Reshaping a minibinder against a STAS/SEC14 domain protein

The starting design was a 63-residue minibinder with three helices, set against a helix and neighbouring loops of a STAS/SEC14 domain-containing protein from Chloroflexota. All structures and binding effects here are computed predictions, not measurements, and may be mistaken.

Target sequence, possibly one domain of the protein: MVIRPLEIQNAYATYDETTRIVHVTYRGSLDSEVSSAVYEWLNRLIEMVGAEAIFGQIWDFRNVDQFMPDNLQDARKNSRIMNLKQNTGRFPVAMIVKDYYQEEILRGPMKNVPENTRKAIVHSTKDGLAFLQRWHIDNAPESE

Starting binder: HLDMKLYKKFLAMAKNLLKEEPNVDEETIDLVEKKVREIVLKYGDRITDKEFLVIIHDILVGF

Modelled complex:
Amino acid sequence: MVIRPLEIQNAYATYDETTRIVHVTYRGSLDSEVSSAVYEWLNRLIEMVGAEAIFGQIWDFRNVDQFMPDNLQDARKNSRIMNLKQNTGRFPVAMIVKDYYQEEILRGPMKNVPENTRKAIVHSTKDGLAFLQRWHIDNAPESE
Amino acid sequence: HLDMKLYKKFLAMAKNLLKEEPNVDEETIDLVEKKVREIVLKYGDRITDKEFLVIIHDILVGF
Repeated sequence: MVIRPLEIQNAYATYDETTRIVHVTYRGSLDSEVSSAVYEWLNRLIEMVGAEAIFGQIWDFRNVDQFMPDNLQDARKNSRIMNLKQNTGRFPVAMIVKDYYQEEILRGPMKNVPENTRKAIVHSTKDGLAFLQRWHIDNAPESE
Repeated sequence: HLDMKLYKKFLAMAKNLLKEEPNVDEETIDLVEKKVREIVLKYGDRITDKEFLVIIHDILVGF
């Protein structure tokens, strides 16, 4: 069961069936049209394989030159709807940023939030992968 | 068997998080009601208010 990668001008998304990791890479201008396409792809993937088949997600923002103003609202809405409809609490998410500017943009919605251990901002793919592994060690499902 | 007191309290907490969000439609509220019911049925009184807030904030707010 293989979902085709999403390949559009400003985004690439894949699901690696061996590692069970979703990889999303954005580049250039990130607007609501680009992010909505990725969330549509991701929702289809989760419907096809189930949240249990996903070990985690790596979202790479390092090559984004511009975060367009409309994107933040639409990305929050898409994430909320996905989390309400799918069992997304079953897997961790790492967001790779290149600098403090990107980190500040992504942390903005989370500033007034109780500590969230499922999502992390990291600075390399290696650190993202390490976070996914550590999360599963710390959150083994048999205790729940 | 749903604890209605706990359900109503947790639902109010969840709706409070959405107060500042634009474009929250009736379908979204229906989904929130269902999710809060699921959480209450799963945990009952074994979940604290703080633990619920962490879970529901992860679902409703942020990336």

The binder's L31, V32, K35, I59 and L60 gathered around target L84, while its E21 and E27 formed salt bridges along the same target helix. Binder D58 paired with target R118 and K119, and the terminal F63 lay against target W59, F61, A75 and M95. Each trial made substitutions in the parent sequence, meaning the best binder so far, and was ranked against it.

Trial 1, D58→F + G62→P, ranked far worse. The binder could not be placed reliably on the target. Phenylalanine cannot replace the aspartate's salt bridges, and proline restricts a backbone that glycine leaves flexible, so either could have been responsible.

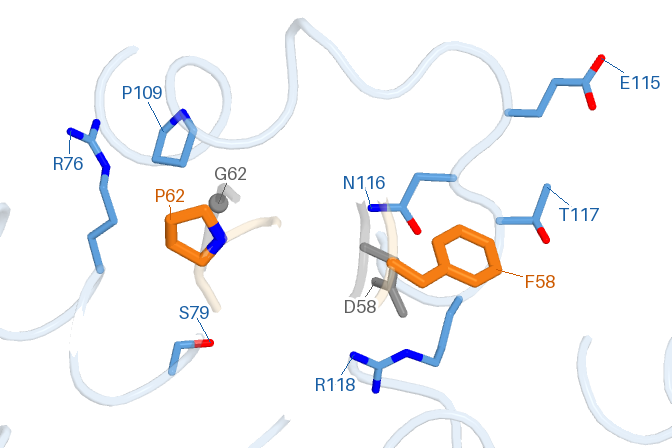
D58→F + G62→P near target S79, P109, N116 and R118, with old side chains in gray, new ones in orange and target residues in blue. Here and below, any dashes link polar atoms that lie close in one sampled model; the text counts only contacts that most of the models share.

Trial 2, L31→I + V32→L, also ranked far worse. Both positions, in the second helix, still touched target L84, and I31 also kept target K85. The contacts did not explain the drop, though side-chain shape may have mattered.

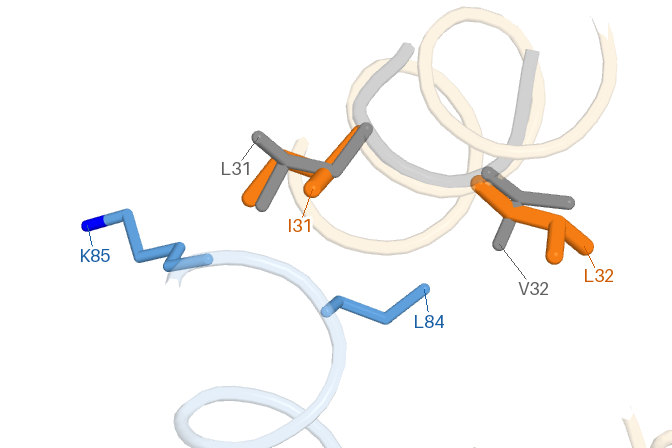
L31→I + V32→L beside target L84 and K85.

In trial 3, E21→W + V61→D left the ranking about the same. Tryptophan gave up salt bridges to target R76 and R80 but leaned on R80, while the new aspartate in the tail made fuller contact with target P109. Gains and losses may have cancelled, and the parent sequence stayed.

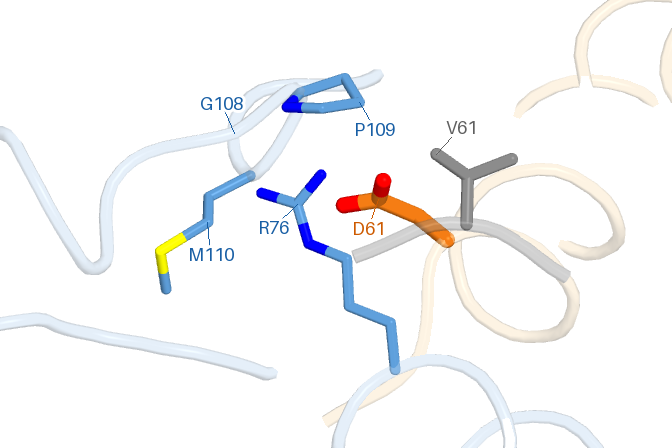
V61→D with target R76, G108, P109 and M110.

Trial 4 combined D58→S + F63→M and ranked far worse. Short, neutral serine lost the third helix's salt bridges to target R118 and K119. Of the phenylalanine's packing partners, methionine kept only target M95. Both losses plausibly contributed.

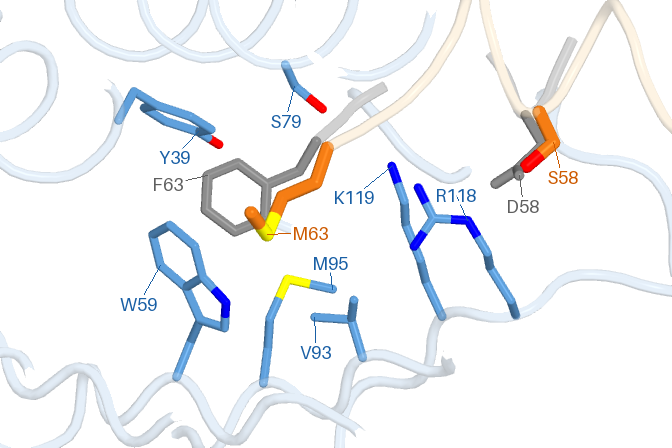
D58→S + F63→M among target W59, M95, R118 and K119.

With V32→T + I59→Q, trial 5 ranked better and became the parent sequence. Both positions eased away from target L84, but glutamine, on the third helix, kept the contacts with target N83 and added a hydrogen bond to target T88. The binder's P22 and N23 also gained contacts. A polar side chain may suit this edge of the hydrophobic patch, although neither substitution was tested alone.

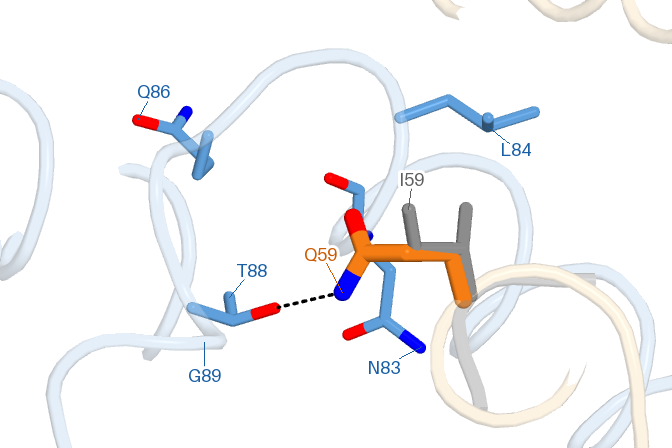
I59→Q near target N83, L84 and T88.

Trial 6, P22→D + D58→N, ranked far worse and yielded no dependable bound structure. The loop proline had rested on target Q73 and R76, and asparagine removed the charge facing target R118 and K119. Their effects could not be separated.

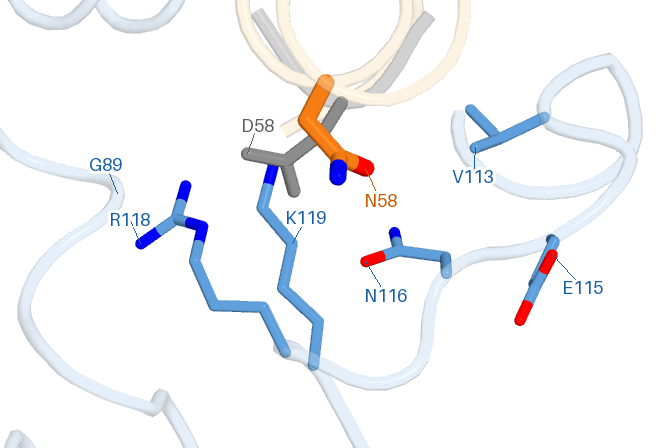
D58→N with target V113, N116, R118 and K119.

E20→K + D58→E ranked far worse in trial 7. Binder position 20, at the end of the first helix, lost only a glancing contact with target R76. Glutamate at 58 kept a salt bridge to target R118 but lost the one to K119 and the hydrogen bond to N116, suggesting that the longer acid fitted poorly.

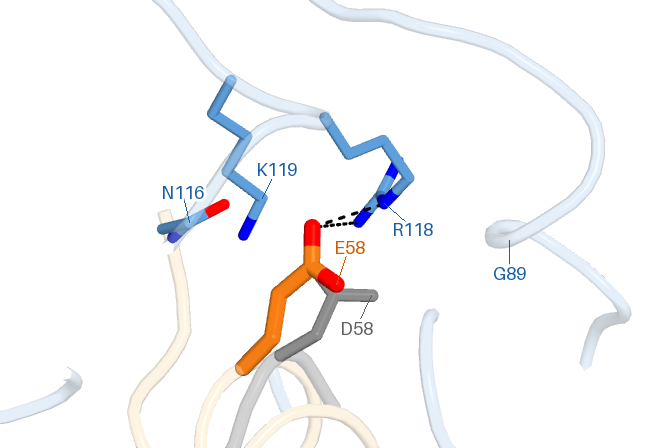
D58→E beside target N116, R118 and K119.

Trial 8 paired E20→D + D58→N, which ranked far worse. Position 20 still only brushed target R76. Asparagine, close to aspartate in size, kept the hydrogen bond to target N116 but formed neither salt bridge. Charge therefore seemed to matter at 58 as well as length.

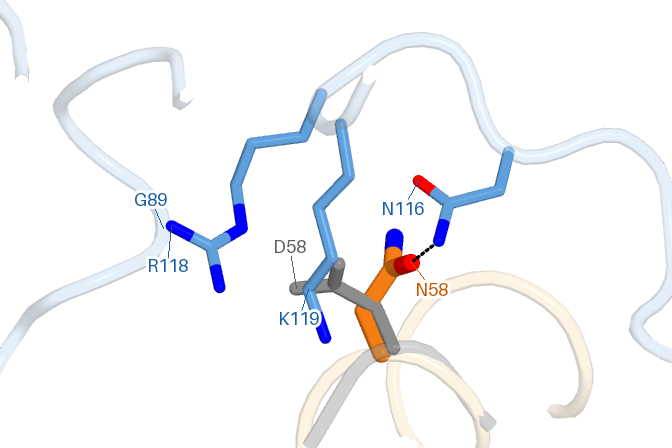
D58→N beside target G89, N116, R118 and K119.

In trial 9, L18→F + L31→F ranked far worse, leaving the binder's placement uncertain. Binder L18 had hardly reached the target, whereas L31 had nestled among target I81, L84 and K85. An aromatic ring may have been too bulky there.

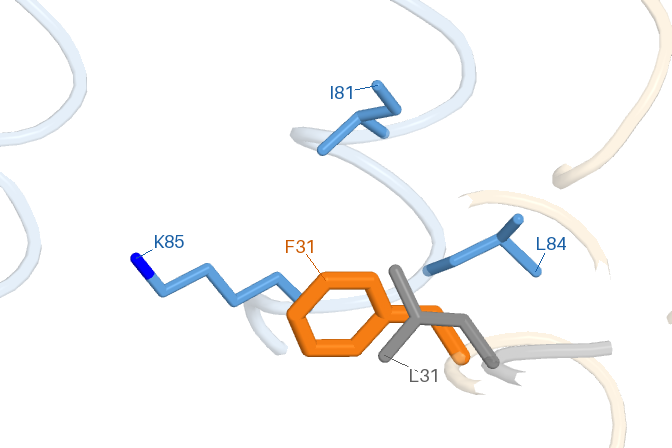
L31→F with target I81, L84 and K85.

Trial 10, G62→A + F63→M, ranked worse. In the parent sequence, the F63 ring lay against target A75, R76, L106 and P109, and a backbone hydrogen bond linked the residue to target S79. Both new residues only grazed the target, so flexible methionine probably filled this site less well than the flat ring. Losing glycine may also have hurt.

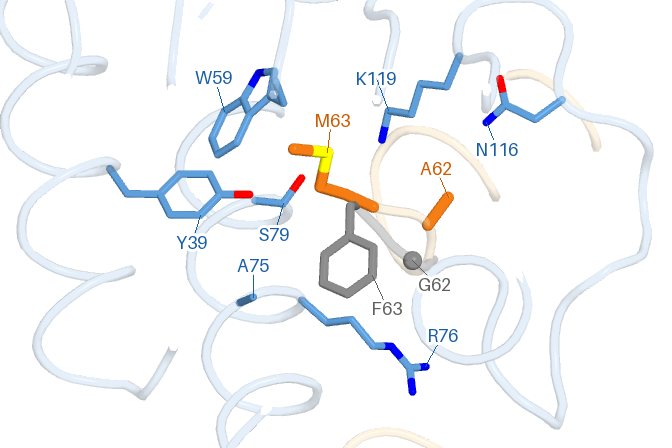
G62→A + F63→M near target A75, R76, S79 and K119.

For trial 11, D25→F + L31→A ranked far worse. No reliable complex emerged. The substitutions removed a loop acid that had paired with target K77 and most of the side chain that had covered target I81 and L84, and either loss could have been costly.

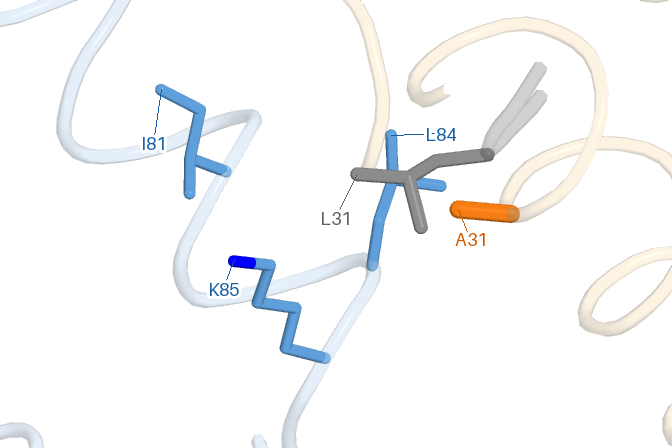
L31→A facing target I81, L84 and K85.

Trial 12 made N23→D + L31→V and ranked far worse, again without a trustworthy placement. The loop asparagine had hydrogen-bonded to target D74 and R80 and touched K77. Valine, shorter than leucine and less suited to a helix, may have failed to fill the space at 31.

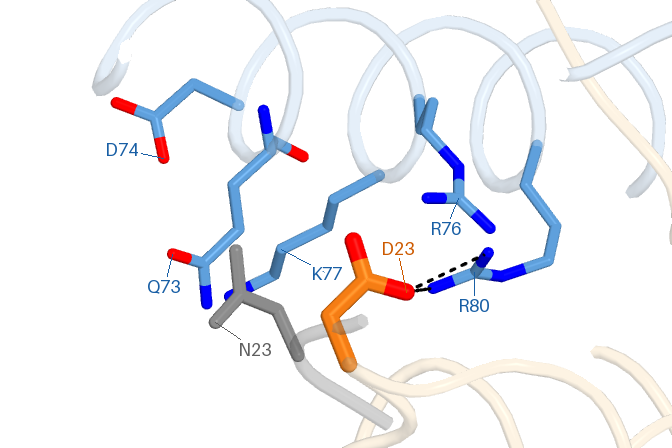
N23→D near target D74, K77 and R80.

Trial 13, N23→D + Q59→I, ranked about level with the parent sequence and was not kept. Aspartate lost the asparagine's hydrogen bonds, while isoleucine traded the bond to target T88 for renewed contact with target L84. Since N23→D was tolerated here, L31→V looked the likelier cause of the previous drop. The result also left open how much glutamine itself contributed at 59.

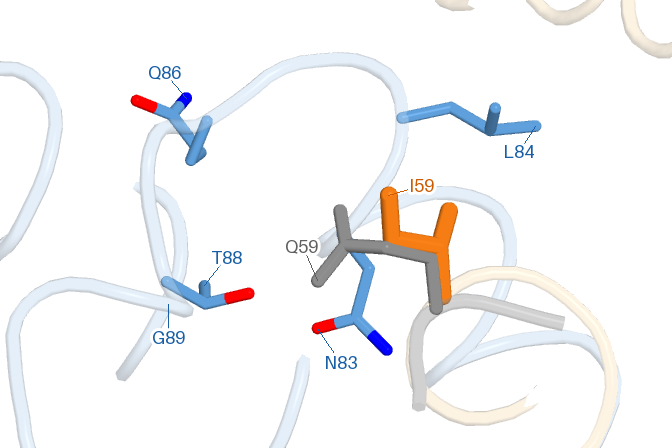
Q59→I beside target N83, L84 and T88.

In trial 14, D30→K + I55→K ranked better, and both lysines were carried forward. These positions, in the second and third helices, had no consistent target contact before or after, so direct contacts did not explain the gain. An effect on the binder's own fold or charge distribution was possible.

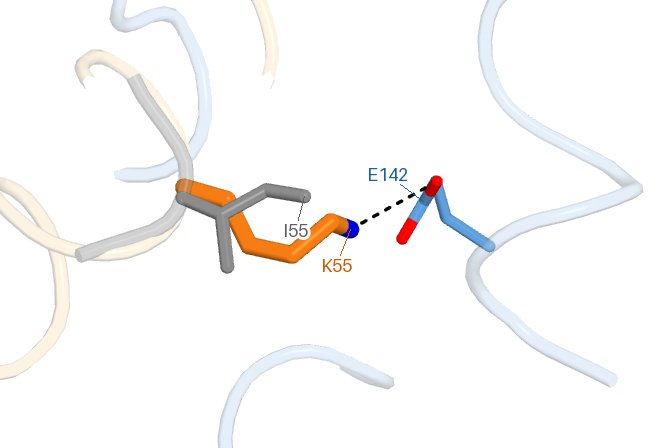
I55→K shown with target E142.

Trial 15, E20→D + T28→D, ranked better and gave the next parent sequence. Threonine on the second helix had hydrogen-bonded to target R80, and aspartate now formed salt bridges with both target K77 and R80. Binder position 20 exchanged a salt bridge to target K111, present in the latest parent sequence, for a backbone hydrogen bond to target R76. An acid between two basic side chains was a plausible source of the gain, though the pair shared the credit.

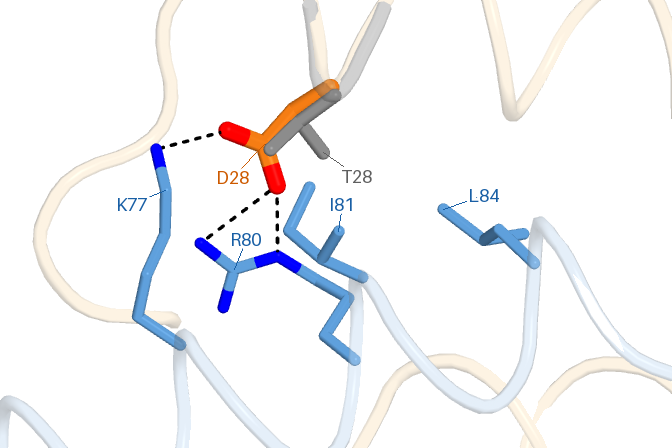
T28→D with target K77, R80, I81 and L84.

D20→E + D58→E, in trial 16, ranked far worse. Position 20 lost its hydrogen bond to target R76. Glutamate at 58 again held target R118 but let go of K119, strengthening the inference that this site suited the shorter acid.

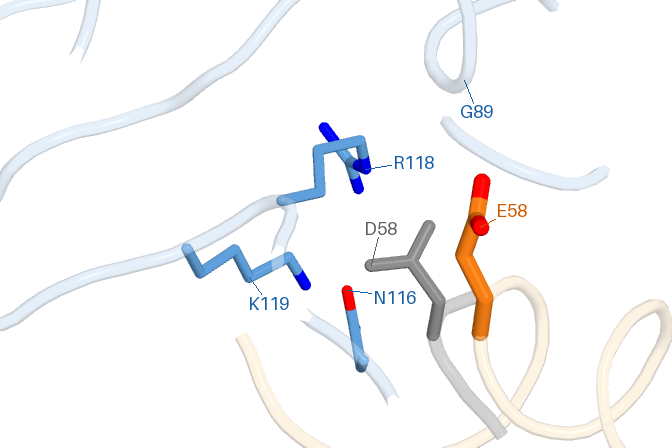
D58→E near target N116, R118 and K119.

Trial 17, V24→S + F63→S, ranked far worse. Loop position 24 only skimmed target R80 in either form. Phenylalanine had contacted target L72, A75, R76, L106, P109 and M110, a largely hydrophobic site that small, polar serine scarcely reached. That loss was the more likely cause.

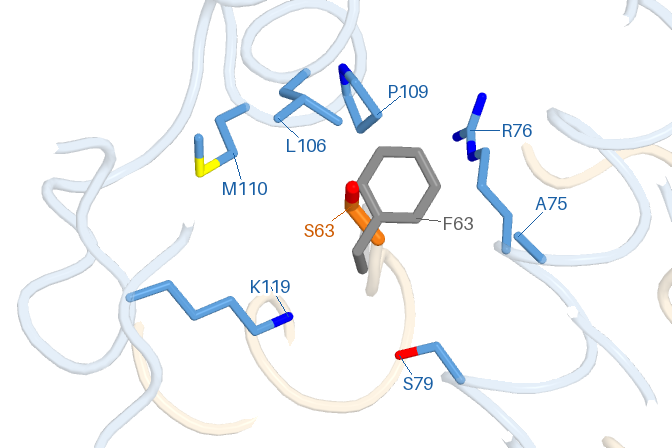
F63→S among target A75, R76, L106, P109 and M110.

The best design overall came from trial 15 and carried E20→D + T28→D + D30→K + V32→T + I55→K + I59→Q. It ranked far better than the starting design, and its interface was predicted with confidence.

Final binder: HLDMKLYKKFLAMAKNLLKDEPNVDEEDIKLTEKKVREIVLKYGDRITDKEFLVKIHDQLVGF

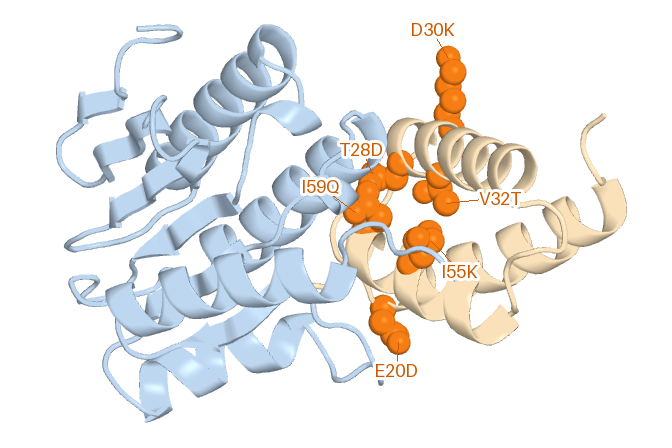
The final complex, with the target in pale blue, the binder in pale orange and side chains that differ from the start as orange spheres.

Against this target, the predictions favor keeping three features, each inferred from paired substitutions. Binder position 58 calls for aspartate, with the charge and length to engage both target R118 and K119. Position 31 calls for leucine against target I81, L84 and K85, and position 63 for phenylalanine in the hydrophobic site around target A75, L106 and P109. Around these, the predictions favor acids at binder positions 21, 25, 27 and 28 facing target R76, K77, R80 and K85, while position 59 can take glutamine or isoleucine. They argue against neutralizing or lengthening the acid at 58, changing the size or branching at 31, and replacing the ring at 63 with a flexible or small polar side chain.